# Side-chain swaps in a nanobody against an ArsR family regulator

The target was an ArsR family transcriptional regulator from Desulfovibrionales.

Target sequence: MKTKPLKTRIVEVFKNGELLNARAIHEIVMYDYPSENYCCIKTIEDHLKSLKAVGILNEEGSYIDDDGKLVSTYRISEYGLDKLHKAS

Starting nanobody, numbered sequentially along the chain: QLQLVESGGGLVQAGGSLRLSCTASGRTSGMGWFRQGPGKEREFVALIFVRQDIIYYADSVKGRFTISRDNAKNTLYLQMNSLKSEDTAVYYCAALEYNYPYGYLHKYWGKGTRVTVSS

All structures and effects on binding described here are computed estimates, plausible but never measured.

## Y56I

The first design replaced the binder's Y56, which lay against target Y31 and D32 and hydrogen-bonded to the backbone of target I28. The Y56I mutant was predicted to bind less avidly than the starting nanobody, which remained the baseline. It could not be placed reliably on the target, perhaps because isoleucine has neither the hydroxyl for that bond nor a broad ring for packing.

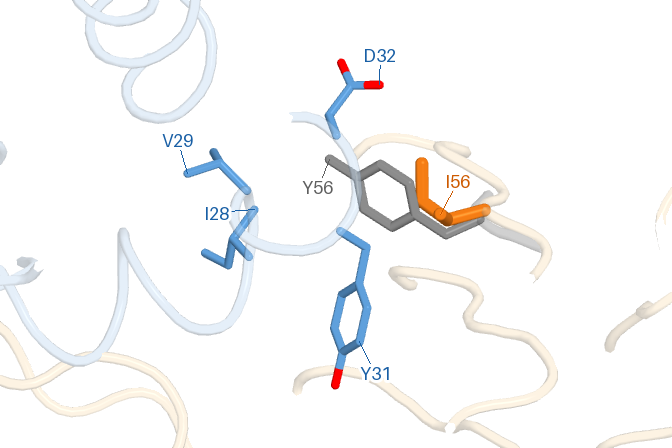
Y56I laid onto the earlier pose, with the old side chain gray, the new one orange and target I28, V29, Y31 and D32 blue. These views use one predicted model apiece and draw its polar contacts as dashes; the text follows the consensus of the predictions, so the two can differ.

## S29F

The binder's S29, which had no consistent partner on the target, became phenylalanine. Predicted target engagement improved greatly, and this design became the baseline. F29 rested against target E18, L20 and I28, while binder Y102 gained a backbone hydrogen bond to target T73. The ring probably covered nonpolar surface that serine was too small to reach.

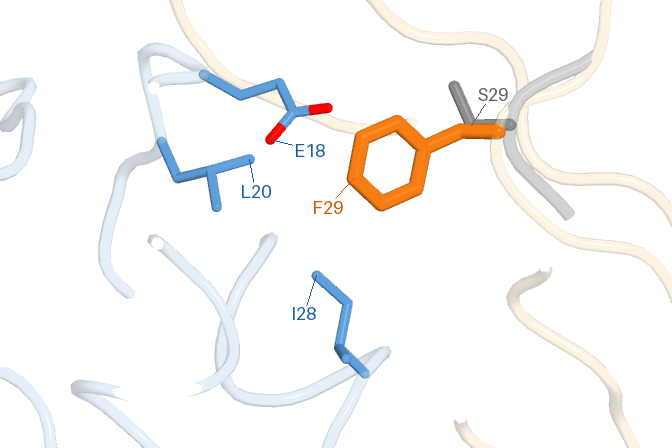
S29F with target E18, L20 and I28.

## D53T

Threonine replaced the binder's D53, which formed a salt bridge with target K15. In the prediction, D53T appeared highly detrimental to binding. No dependable bound arrangement emerged. A neutral side chain cannot preserve the charge pair, although that loss may not have been the whole cause.

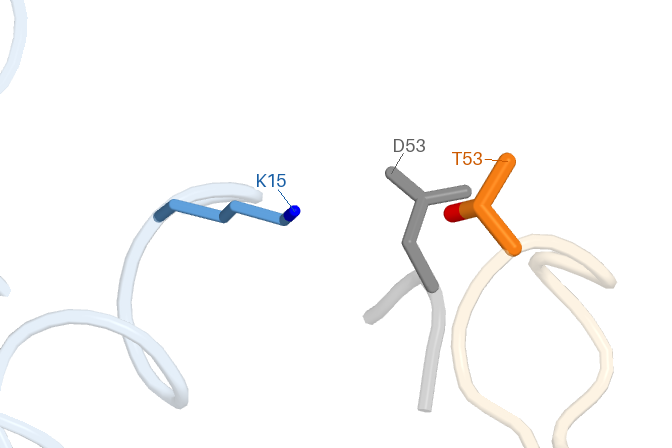
D53T beside target K15.

## R51W

The binder's R51, swapped here for tryptophan, paired with target E18 and met target N16 through packing and a backbone hydrogen bond. R51W was expected to leave binding about as tight as the baseline's, and was not kept. W51 preserved the backbone bond and leaned on E18. Binder Q52 and Y56 gained hydrogen bonds to the target, possibly offsetting the loss of the salt bridges from both R51 and D53.

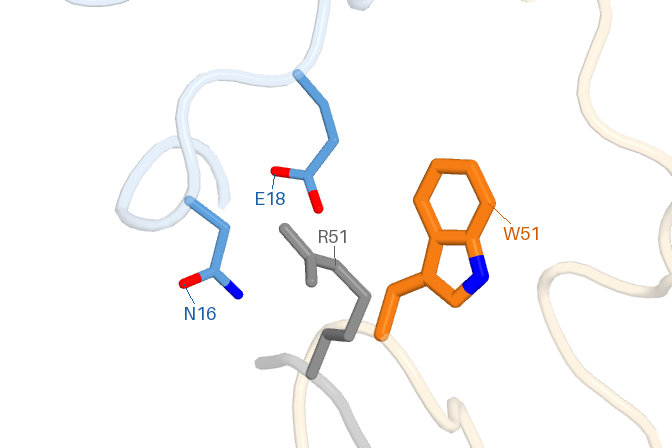
R51W with target N16 and E18.

## L96K and Y102M

This design changed binder L96, which grazed target E27, and binder Y102, which lay against target Y63 and made a backbone hydrogen bond to T73. The double mutant was predicted to bind less avidly than the baseline. K96 formed a salt bridge with E27, but M102 only brushed target Y63 and I64, the binder shifted, and its Y98 lost hold of target L19. The new charge pair apparently fell short of covering these losses, though neither swap could be blamed alone.

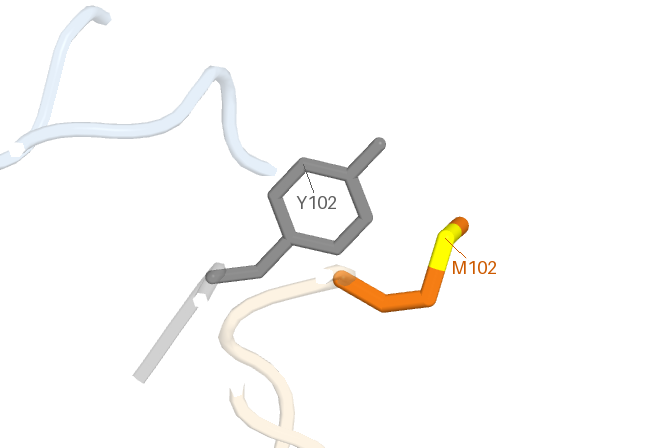
Y102M, with the old binder laid onto the new pose and no target residue near enough to draw.

## K107N

Asparagine replaced the binder's K107, the salt-bridge partner of target E27. Computed target engagement fell far below the baseline. N107 found no lasting contact, and binder Y102 lost its contacts with target Y63 and T73. The short, neutral amide probably lacked both the reach and the charge to hold E27.

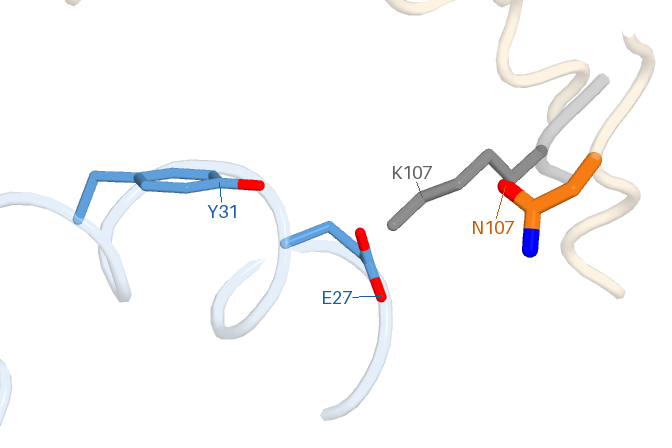
K107N with target E27 and Y31.

## L47Q and R51L

Binder L47, which rested on target Y31, was swapped together with R51, the partner of target N16 and E18. The pair appeared severely detrimental to modelled binding, and the complex had no trustworthy geometry. Since tryptophan had been tolerated at position 51, a polar glutamine against Y31 was a plausible cause, but the swaps were not tested separately.

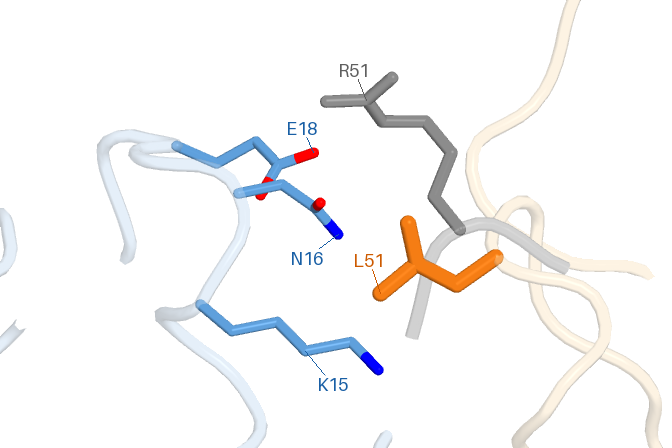
R51L laid onto the earlier pose, with target K15, N16 and E18.

## L96R

The binder's L96, in marginal contact with target E27, was next changed alone to arginine. By prediction, L96R left the nanobody binding far less tightly than the baseline. Its placement was uncertain, and so faint an original contact did not explain the loss. The position may accommodate long, charged side chains poorly, which would also fit the design containing L96K.

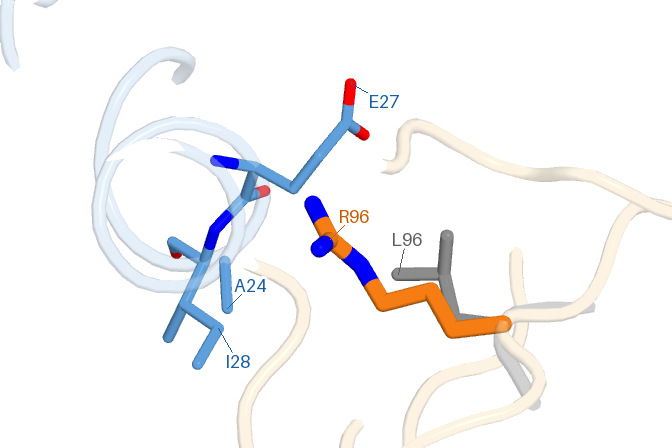
L96R laid onto the earlier pose, with target A24, E27 and I28.

## F49R

Arginine replaced the binder's F49, whose ring sat against target I28. The F49R mutant was expected to bind much less avidly than the baseline. No convincing complex was obtained. I28 offers a hydrocarbon surface, and covering it with a charged group would probably cost hydration while giving little in return.

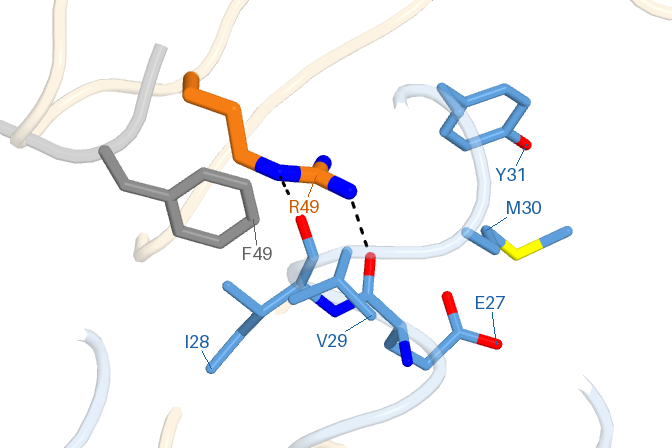
F49R with target E27, I28, V29, M30 and Y31.

## Y98E

The binder's Y98, which packed against target L19 and L20 and hydrogen-bonded to the L19 backbone, became glutamate. Predicted engagement was sharply reduced relative to the baseline. E98 made no persistent contact, and binder Y102 lost its bond to target T73. A carboxylate was presumably a poor substitute for a ring on this leucine-bearing loop, especially near the target's acidic E18.

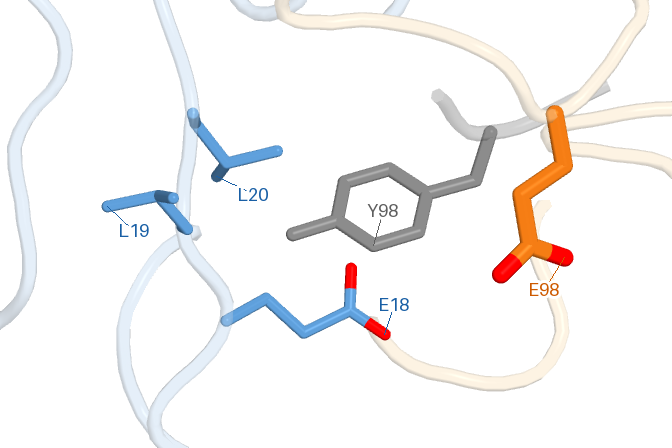
Y98E with target E18, L19 and L20.

## Y104S

Serine replaced the binder's Y104, which only skimmed target N21, A24 and Y63. Y104S appeared beneficial to predicted binding and joined S29F in the baseline. Serine touched the same residues just as lightly, but binder Y102 now made a backbone hydrogen bond to target N21 in place of T73, and binder Y98 came away from target L20. Removing bulk may have let the binder's loop settle more favorably against N21.

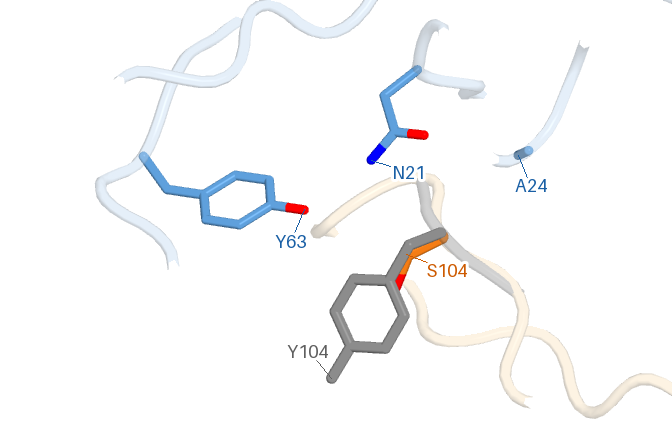
Y104S with target N21, A24 and Y63.

## Y100E

The binder's Y100, which lay on target L19, was changed to glutamate. Y100E was computed to leave the nanobody binding more tightly, and was carried forward. E100 made only glancing contact with target L19 and R75. Attraction to the positive R75 may have helped, but no salt bridge was seen, and the contacts alone did not account for the gain.

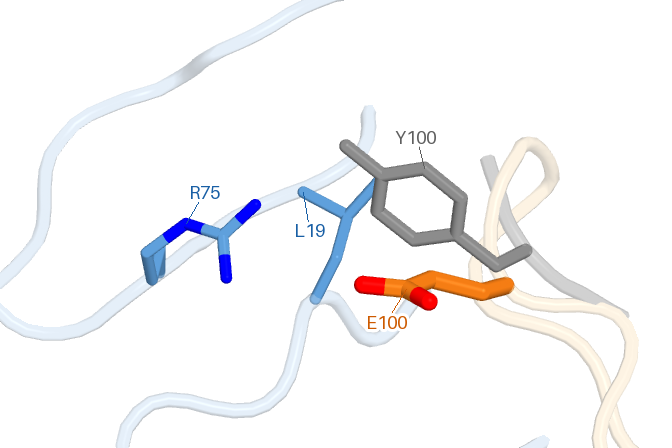
Y100E with target L19 and R75.

## R51H

Histidine was tried in place of binder R51, which still contacted target N16 and paired with E18. The R51H mutant was predicted to bind much as the baseline did, and arginine stayed. H51 kept only the backbone hydrogen bond to N16. As with tryptophan, this suggested that the salt bridge to E18 was dispensable.

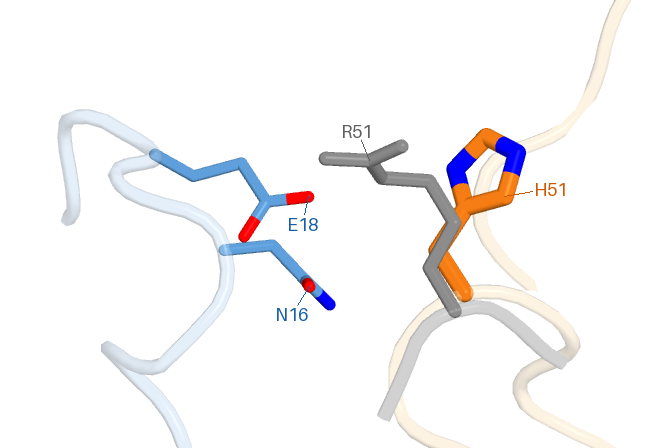
R51H with target N16 and E18.

## S104Y

This swap returned tyrosine to binder position 104, where serine lightly touched target N21, A24 and Y63. Modelled engagement was reduced relative to the baseline, so serine remained. The ring added no firm contact. The preference for serine thus held with either tyrosine or glutamate at position 100, and may have reflected the shape of the loop.

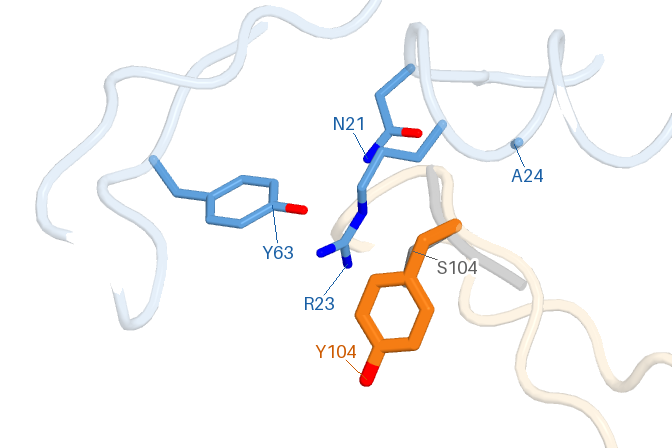
S104Y with target N21, R23, A24 and Y63.

## G103A

The binder's G103, joined to target N21 by a hydrogen bond between their backbones, became alanine. G103A appeared detrimental to computed binding. A103 nevertheless kept the bond and added packing against target L19, L20 and T73. Glycine allows close approaches and backbone angles that other residues resist, so even a methyl group may have introduced strain that outweighed the added contact.

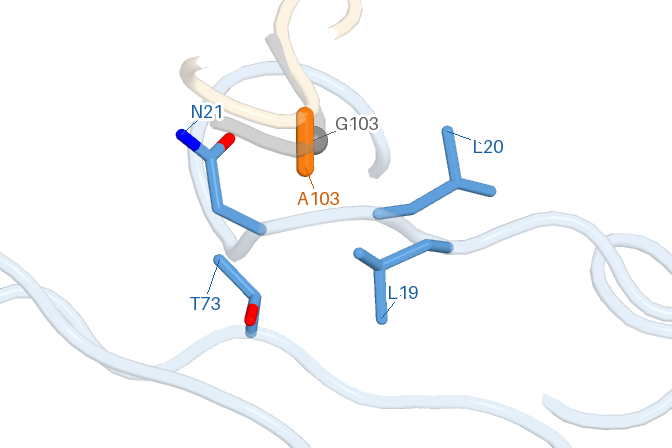
G103A with target L19, L20, N21 and T73.

## G103K

Lysine was then placed at the same binder glycine, the backbone partner of target N21. G103K was predicted to leave binding far weaker than in the baseline. The backbone bond disappeared, K103 merely brushed target N21 and Y63, and binder Y102 parted from Y63. The long side chain probably could not fit without displacing the loop.

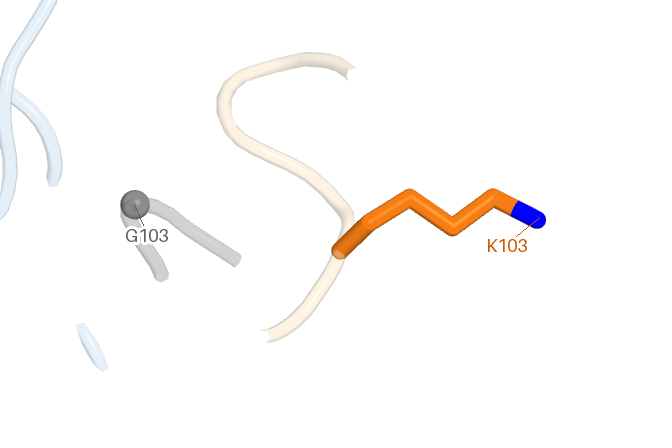
G103K, with the old binder laid onto the new pose and no target residue close enough to show.

## I54T and P101A

This design altered two binder residues with only faint contacts: I54, near target R9, V13 and I28, and P101, near target L19. The double mutant was expected to bind more avidly and became the baseline. T54 hydrogen-bonded to R9, while A101 stayed at the fringe of L19. Binder Q52 gained packing on I28 and a hydrogen bond to the V13 backbone. The new hydroxyl offered a possible explanation, but removing proline could also have relaxed its loop, and the credit could not be divided.

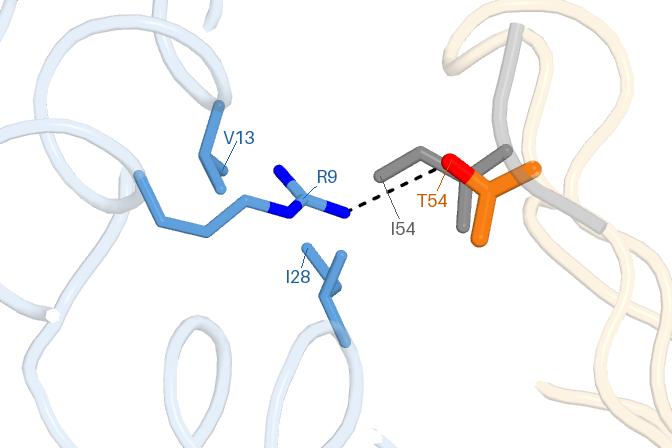
I54T with target R9, V13 and I28.

## F49E

Glutamate replaced binder F49, the ring resting on target I28. The predicted effect on engagement was a steep decline from the baseline, with no reliable placement of the nanobody. Side chains of both charges had now fared badly here, suggesting that the position needed a nonpolar surface to meet I28.

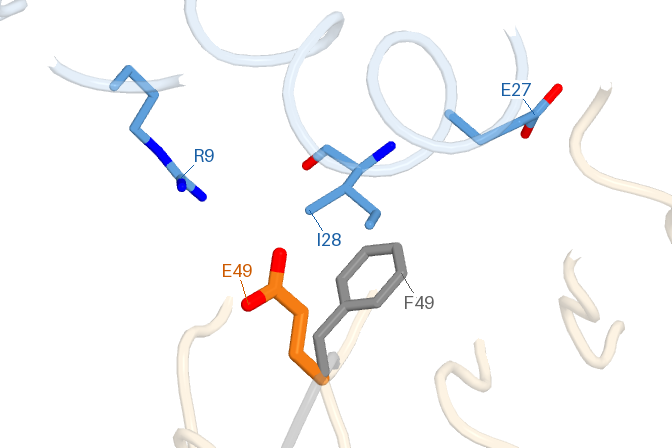
F49E laid onto the earlier pose, with target R9, E27 and I28.

## G103H

Histidine replaced binder G103, whose backbone still bonded to that of target N21. G103H appeared strongly detrimental to predicted binding. H103 retained the bond and pressed against target L19 and T73, but binder Y98 lost its packing on target E18 and L19. Together with alanine and lysine, this pointed to a confined site where larger side chains cost more.

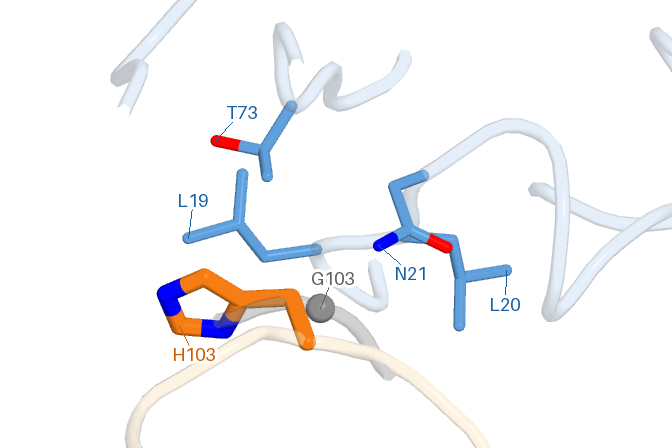
G103H with target L19, L20, N21 and T73.

## The resulting nanobody

The best design carried S29F, I54T, Y100E, P101A and Y104S. It was predicted to bind far better than the starting nanobody, and its interface was modelled with confidence.

Final sequence: QLQLVESGGGLVQAGGSLRLSCTASGRTFGMGWFRQGPGKEREFVALIFVRQDTIYYADSVKGRFTISRDNAKNTLYLQMNSLKSEDTAVYYCAALEYNEAYGSLHKYWGKGTRVTVSS

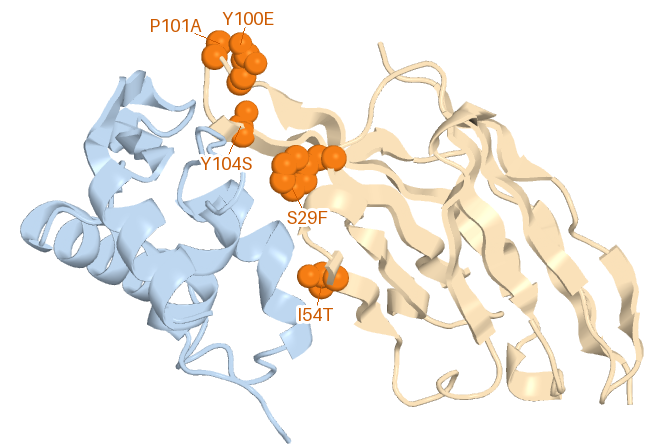
The whole final complex, with the target pale blue, the binder pale orange and the side chains that differ from the start as orange spheres.

## What the target asked of a binder

The predictions favored nonpolar cover for the target helix bearing A24, I28 and Y31. Binder F29, F49 and L105 gathered around I28, while F44, L47 and Y56 met Y31. Phenylalanine at 29 gave the one large gain, and aromatic residues were also preferred at 49 and 56.

Around this patch, the favored polar pairings were binder D53 with target K15 and binder K107 with target E27. Binder Q52 and T54 added hydrogen bonds, although T54 was tested only alongside A101. Position 51 tolerated tryptophan or histidine, both of which kept the backbone bond to target N16.

Along the target loop from E18 to N21, the predictions favored a binder with tyrosine at 98, glutamate at 100, glycine at 103 and serine at 104, with Y102 retained against target Y63. They argued against charge at binder position 49, arginine at 96, glutamate at 98, neutral replacements at 53 and 107, and every side chain tried at 103, even those that added contact with the target.